# A nanobody against a DUF2325 domain protein

A phenylalanine on one of the target's helices is the landmark of this site, with the starting nanobody's CDR1 and CDR3 both resting against it. The target is a DUF2325 domain-containing protein from Bacillota, and the sequence may represent just one domain. All structures and outcomes here come from computation, and no binding has been measured.

Target sequence: MSSILIVGGDRLGVIPEKLRAFGYTKVNHISGRKTKMVKKQIPYETNSILILTDYVNHNMLYSIKKQAANQKIPVYFAKRSWAYIEQSLKA

Starting nanobody: QVQLQESGGGLVQAGGSLRLSCAASGSTSSIIFIGWYRQAPGKQRELVAVIIARSINYADSVKGRFTISRDNAKNTVYLQMDSLRPEDTAVYYCNAKSSGSGVEEYWGQGTQVTVSS

Numbering is sequential along each chain and follows no antibody scheme. That phenylalanine is the target's Phe22, contacted by the binder's Ile32, Lys97, Ser99 and Val103. CDR2 covers the neighbouring surface, including the target's Gly23 and Tyr24 and the strand residues Ser2, Ser48 and Tyr76. Each variant is built on the current lead, initially the starting nanobody, and compared with it.

## Serine in place of Asn57

In CDR2, the binder's Asn57 lies against the target's Ser2 and hydrogen-bonds to it and to Asn47. With serine here, the variant comes out ahead in the prediction and becomes the current lead.

Ser57 touches the target's Met1 and hydrogen-bonds to its backbone. The binder's framework residue Leu47 also reaches Met1, while its Ser55 loses a bond to the backbone of target Asn47. The shorter side chain probably lets the target's N-terminus settle closer.

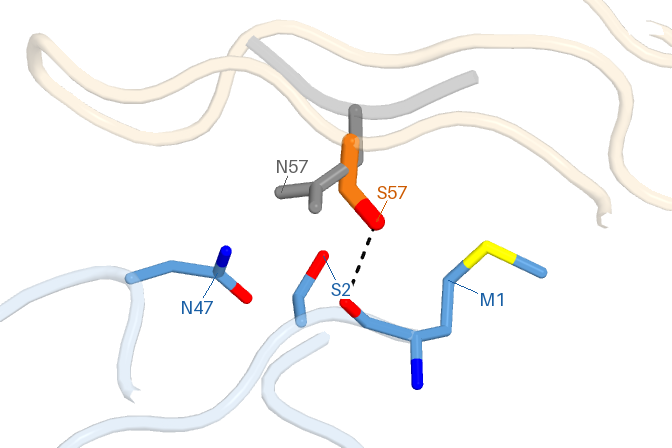
Serine in place of Asn57 near target Met1, Ser2 and Asn47, with the old side chain gray, the new one orange and target residues blue. These views use one predicted model apiece and draw its polar contacts as dashes; the description keeps to bonds found in a majority of the models.

## Isoleucine in place of Ser55

The binder's Ser55, also in CDR2, sits against the target's Asn47 and hydrogen-bonds to Ser48. Isoleucine puts the variant far behind in the prediction. No reliable binding arrangement emerges, perhaps because a bulky, branched side chain cannot fit so close to the target.

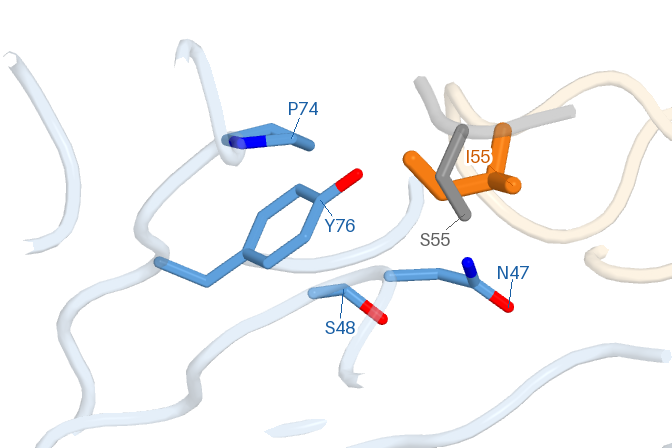
Isoleucine in place of Ser55, with target Asn47, Ser48, Pro74 and Tyr76.

## Proline in place of Lys97

Near the base of CDR3, the binder's Lys97 leans on the target's Phe22. The proline variant comes out far behind in the prediction, and its position on the target is uncertain. Lysine's long hydrocarbon stem can lie along an aromatic ring. Proline lacks that reach and may also distort the loop.

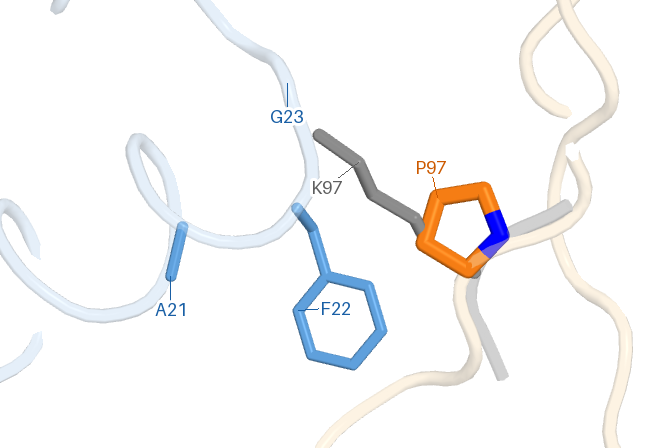
Proline in place of Lys97, laid onto the earlier design's pose, with target Ala21, Phe22 and Gly23.

## Phenylalanine in place of Lys97

This mutation offers the target's Phe22 an aromatic neighbour where it had the lysine chain. In the prediction it falls far behind the current lead, with no convincing model of the complex. Taken with proline, this suggests that hydrophobicity is not enough, and that lysine's slim, flexible shape or its charge matters.

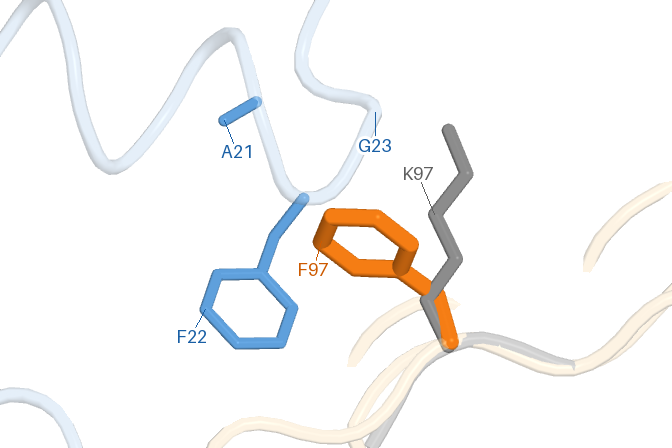
Phenylalanine in place of Lys97, overlaid on the earlier design's pose, beside target Ala21, Phe22 and Gly23.

## Tyrosine in place of Ser99

Further along CDR3, the binder's Ser99 rests against the target's Glu86 and hydrogen-bonds to Lys90. The prediction places the tyrosine variant far behind and cannot dock it with confidence. Tyrosine keeps a hydroxyl but holds it much farther from the backbone, on a ring that probably crowds this spot.

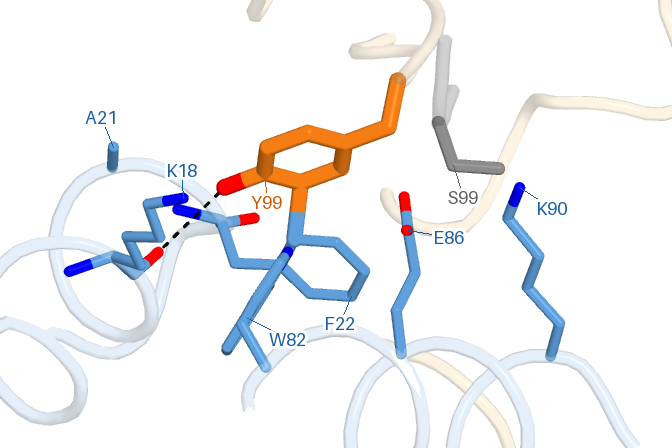
Tyrosine in place of Ser99, among target Lys18, Ala21, Phe22, Trp82, Glu86 and Lys90.

## Glycine in place of Ser29

The binder's Ser29, in CDR1, only grazes the target's Lys90. With glycine, the variant comes out about level in the prediction, and the current lead stays.

Gly29 is just as marginal a contact, as suits a position that seems to contribute little. The binder's Leu47 and Ser57 no longer nestle against target Met1, at no evident net cost.

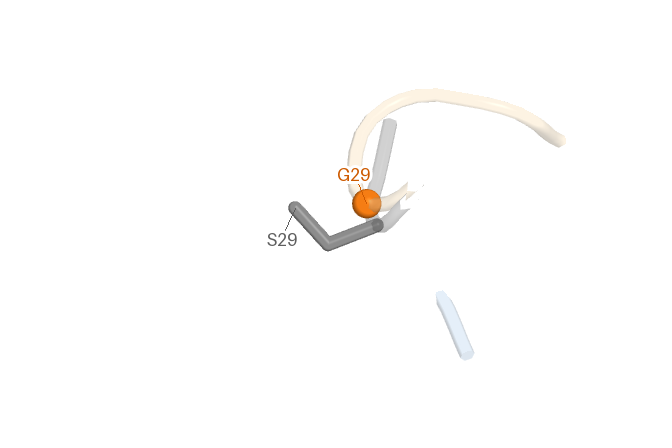
Glycine in place of Ser29, with no target residue close enough to be drawn.

## Alanine in place of Ser55

Alanine removes the hydroxyl through which the binder's Ser55, lying against the target's Asn47, bonds to Ser48. This variant comes out ahead in the prediction and takes over as the current lead, keeping Ser57.

Ala55 merely brushes target Asn47, Ser48, Pro74 and Tyr76, so new contacts do not account for the gain. Serine's hydrogen bond may not repay the cost of stripping water from its hydroxyl. Alongside isoleucine, the result suggests that small size counts for more than polarity here.

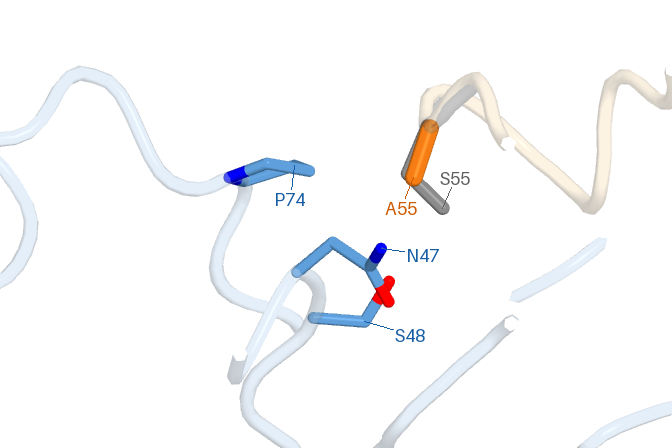
Alanine in place of Ser55, next to target Asn47, Ser48 and Pro74.

## Leucine in place of Arg54

The binder's Arg54, in CDR2, lies along the target's Tyr76 and makes a backbone hydrogen bond to it. Leucine leaves the variant far behind in the prediction, without a trustworthy placement. Leucine could in principle make the same backbone bond, so the loss probably lies in the side chain, since arginine's length and flat, charged tip suit an aromatic partner.

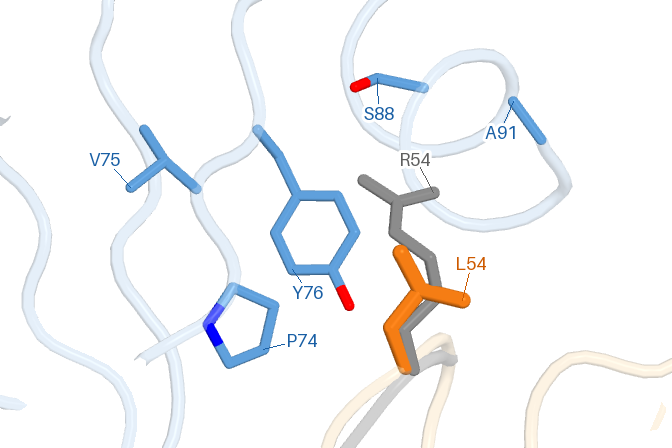
Leucine in place of Arg54, with target Pro74, Val75, Tyr76, Ser88 and Ala91.

## Glutamate in place of Ser98

In CDR3, the binder's Ser98 makes only glancing contact with the target's Phe22. The glutamate variant comes out far behind in the prediction.

Glu98 hardly touches the ring either, and the binder's Ser99 gains contact with it. The contacts do not explain the drop, though a larger, charged residue might unsettle the loop.

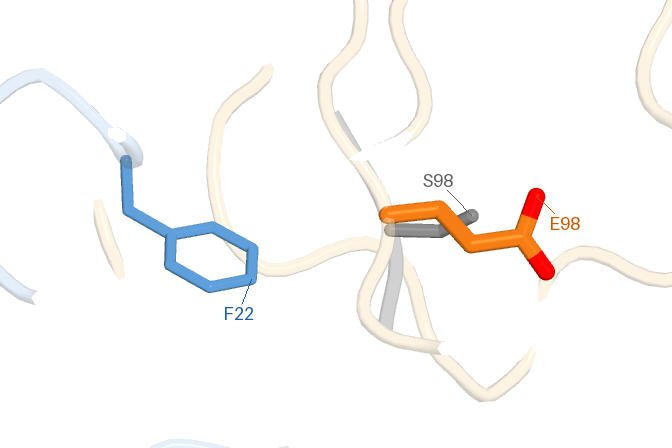
Glutamate in place of Ser98, near target Phe22.

## Glutamine in place of Ile52 and phenylalanine in place of Arg54

Both mutations fall in CDR2, where the binder's Ile52 covers the target's Ser2, Gly23 and Tyr24, and Arg54 engages Tyr76. Together they come out far behind in the prediction, and no dependable complex is modelled.

Glutamine brings a polar amide into a packing position, while phenylalanine, like leucine, gives up arginine's reach and charge. Either or both could be responsible.

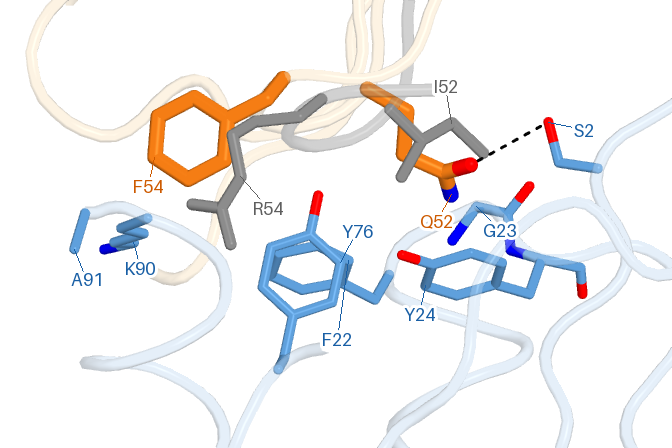
Glutamine in place of Ile52 and phenylalanine in place of Arg54, with target Ser2, Phe22, Gly23, Tyr24, Tyr76, Lys90 and Ala91.

## Proline in place of Ser57

In the current lead, the binder's Ser57 hydrogen-bonds to the backbone of target Met1 and touches Ser2. With proline, the prediction puts the variant far behind.

Pro57 sits against target Ser2 and Asn47, but the bond to Met1 is gone. The binder's Arg54 picks up target Pro74, and its Ile32 loses Leu89. Proline cannot donate a hydrogen bond as serine and asparagine can, and its rigidity may shift the whole fit.

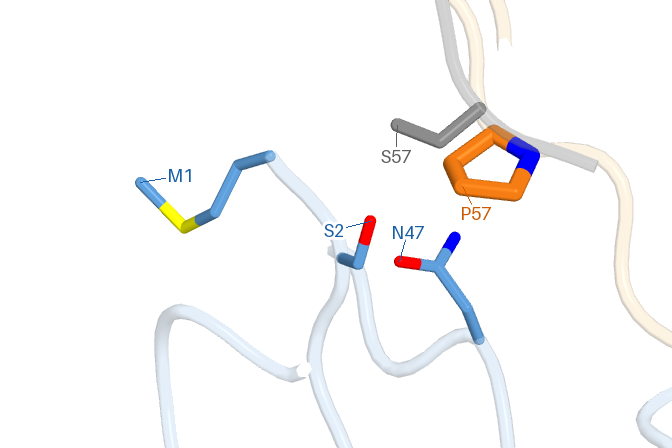
Proline in place of Ser57, beside target Met1, Ser2 and Asn47.

## Tyrosine in place of Phe33 and alanine in place of Ser98

The binder's Phe33, in CDR1, lies over the target's Gly23, while Ser98 in CDR3 skims Phe22. The pair of mutations comes out ahead in the prediction, and both join Ala55 and Ser57 in the current lead.

Tyr33 still covers Gly23 and Ala98 still skims Phe22, so the contacts offer no explanation. Glycine leaves room for either aromatic ring, and alanine, unlike glutamate, keeps position 98 small and neutral. Neither mutation is tested alone, so the credit cannot be assigned.

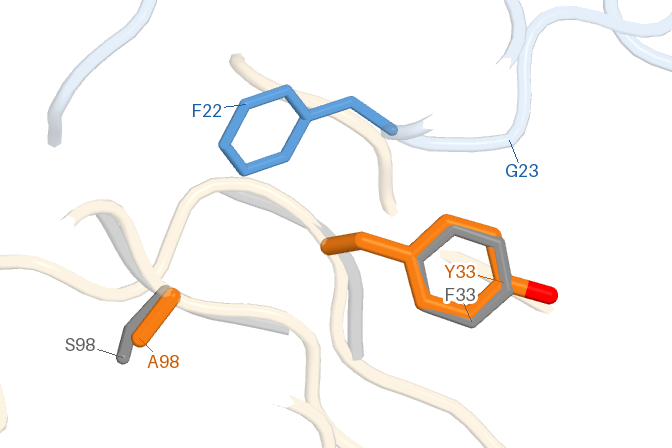
Tyrosine in place of Phe33 and alanine in place of Ser98, with target Phe22 and Gly23.

## Phenylalanine in place of Ile56

The binder's Ile56, in CDR2, has only a faint contact with the target's Asn47. Phenylalanine comes out roughly even in the prediction and is not carried forward. Its contact with Asn47 is equally faint, suggesting that this side chain points mostly away from the interface.

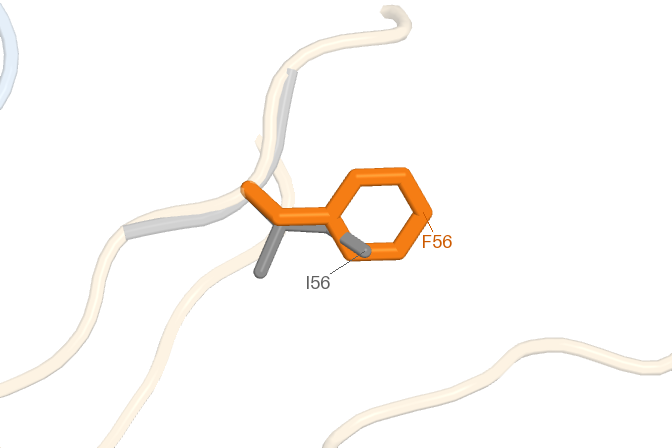
Phenylalanine in place of Ile56, with no target residue near enough to be shown.

## Aspartate in place of Ser99

This mutation puts a negative charge where the binder's Ser99 touches the target's Glu86 and bonds to Lys90. The variant ends up far behind in the prediction.

Asp99 contacts target Phe22 and Glu86 and hydrogen-bonds to Trp82, but the Lys90 bond is lost. Its carboxylate lies close to that of Glu86, and repulsion likely outweighs the new contacts. As with tyrosine, serine's compact, neutral hydroxyl seems hard to replace.

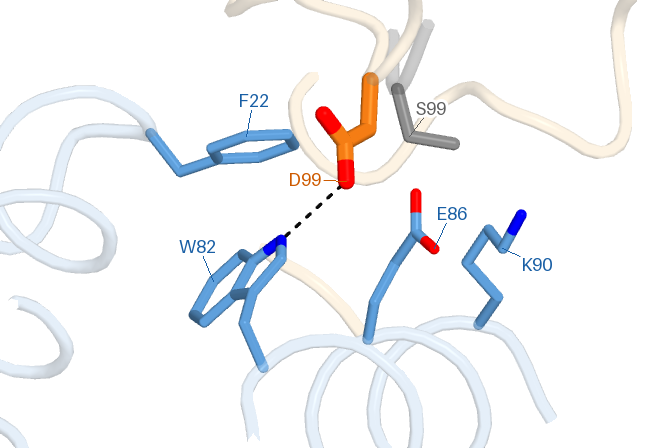
Aspartate in place of Ser99, with target Phe22, Trp82, Glu86 and Lys90.

## Valine in place of Ile32 and asparagine in place of Ser99

The binder's Ile32, in CDR1, fits against the target's Phe22, Leu89 and Lys90, and Ser99 meets Glu86 and Lys90. This double variant comes out far behind in the prediction, with its binding mode unresolved.

Valine may leave a gap in the hydrophobic patch, and asparagine, though neutral, may be too large for serine's spot. Their effects cannot be separated.

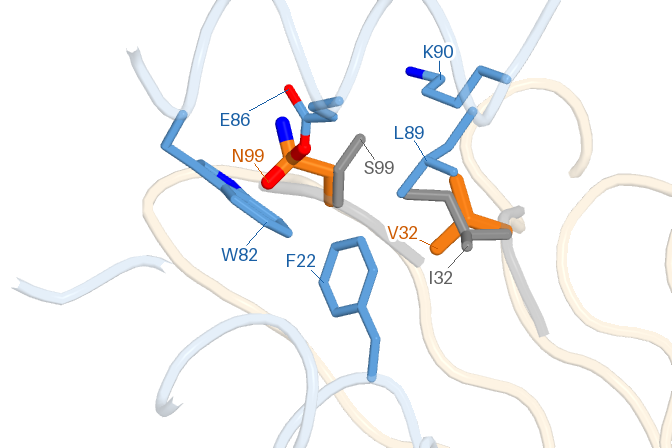
Valine in place of Ile32 and asparagine in place of Ser99, with target Phe22, Trp82, Glu86, Leu89 and Lys90.

## Glutamine in place of Ile32

Here the binder's Ile32 changes alone, in the patch formed by target Phe22, Leu89 and Lys90. The prediction leaves the variant far behind, with no credible fit to the target. A polar amide pressed against Phe22 and Leu89 would probably shed water without finding good hydrogen-bond partners.

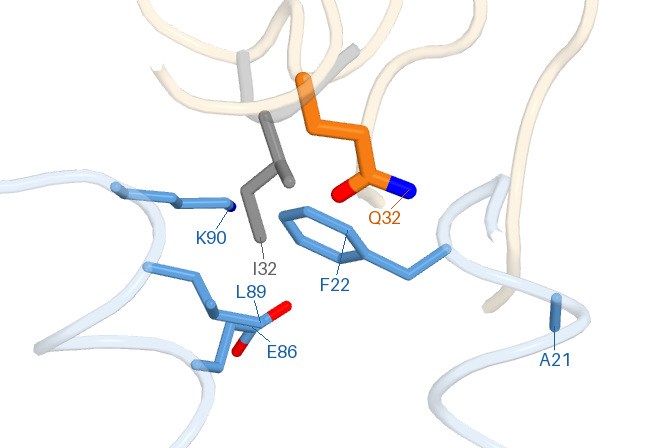
Glutamine in place of Ile32, with target Ala21, Phe22, Glu86, Leu89 and Lys90.

## The final design

The best design overall carries tyrosine in place of Phe33, alanine in place of Ser55, serine in place of Asn57 and alanine in place of Ser98. It comes out far ahead of the starting nanobody in the prediction, and its interface is modelled with confidence.

Final nanobody: QVQLQESGGGLVQAGGSLRLSCAASGSTSSIIYIGWYRQAPGKQRELVAVIIARAISYADSVKGRFTISRDNAKNTVYLQMDSLRPEDTAVYYCNAKASGSGVEEYWGQGTQVTVSS

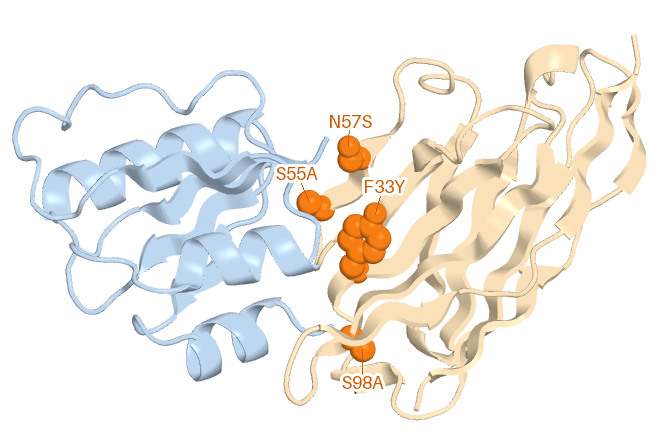
The whole final complex, with the target pale blue, the binder pale orange and side chains that differ from the start as orange spheres.

## What this target wants from a binder

Around the target's Phe22, the predictions favor a hydrophobic isoleucine at binder position 32 and a long, flexible lysine at 97. Between target Glu86 and Lys90, they favor a small, neutral serine at 99. Against target Tyr76 they favor arginine at 54. The binder's Ile52, Ala53 and Val103 add nonpolar contacts, though none is tested alone.

Elsewhere the predicted preference is mostly for small residues: alanine at 55 beside target Asn47, and serine at 57 bonding to the Met1 backbone. Tyr33 over target Gly23 and Ala98 are supported only as a pair. Binder positions 29 and 56 tolerate the substitutions tried.

The predictions argue against bulk at 55 or 99, acidic residues at 98 or 99, proline at 57 or 97, a polar amide at 32, and hydrophobic replacements for Arg54 or Lys97.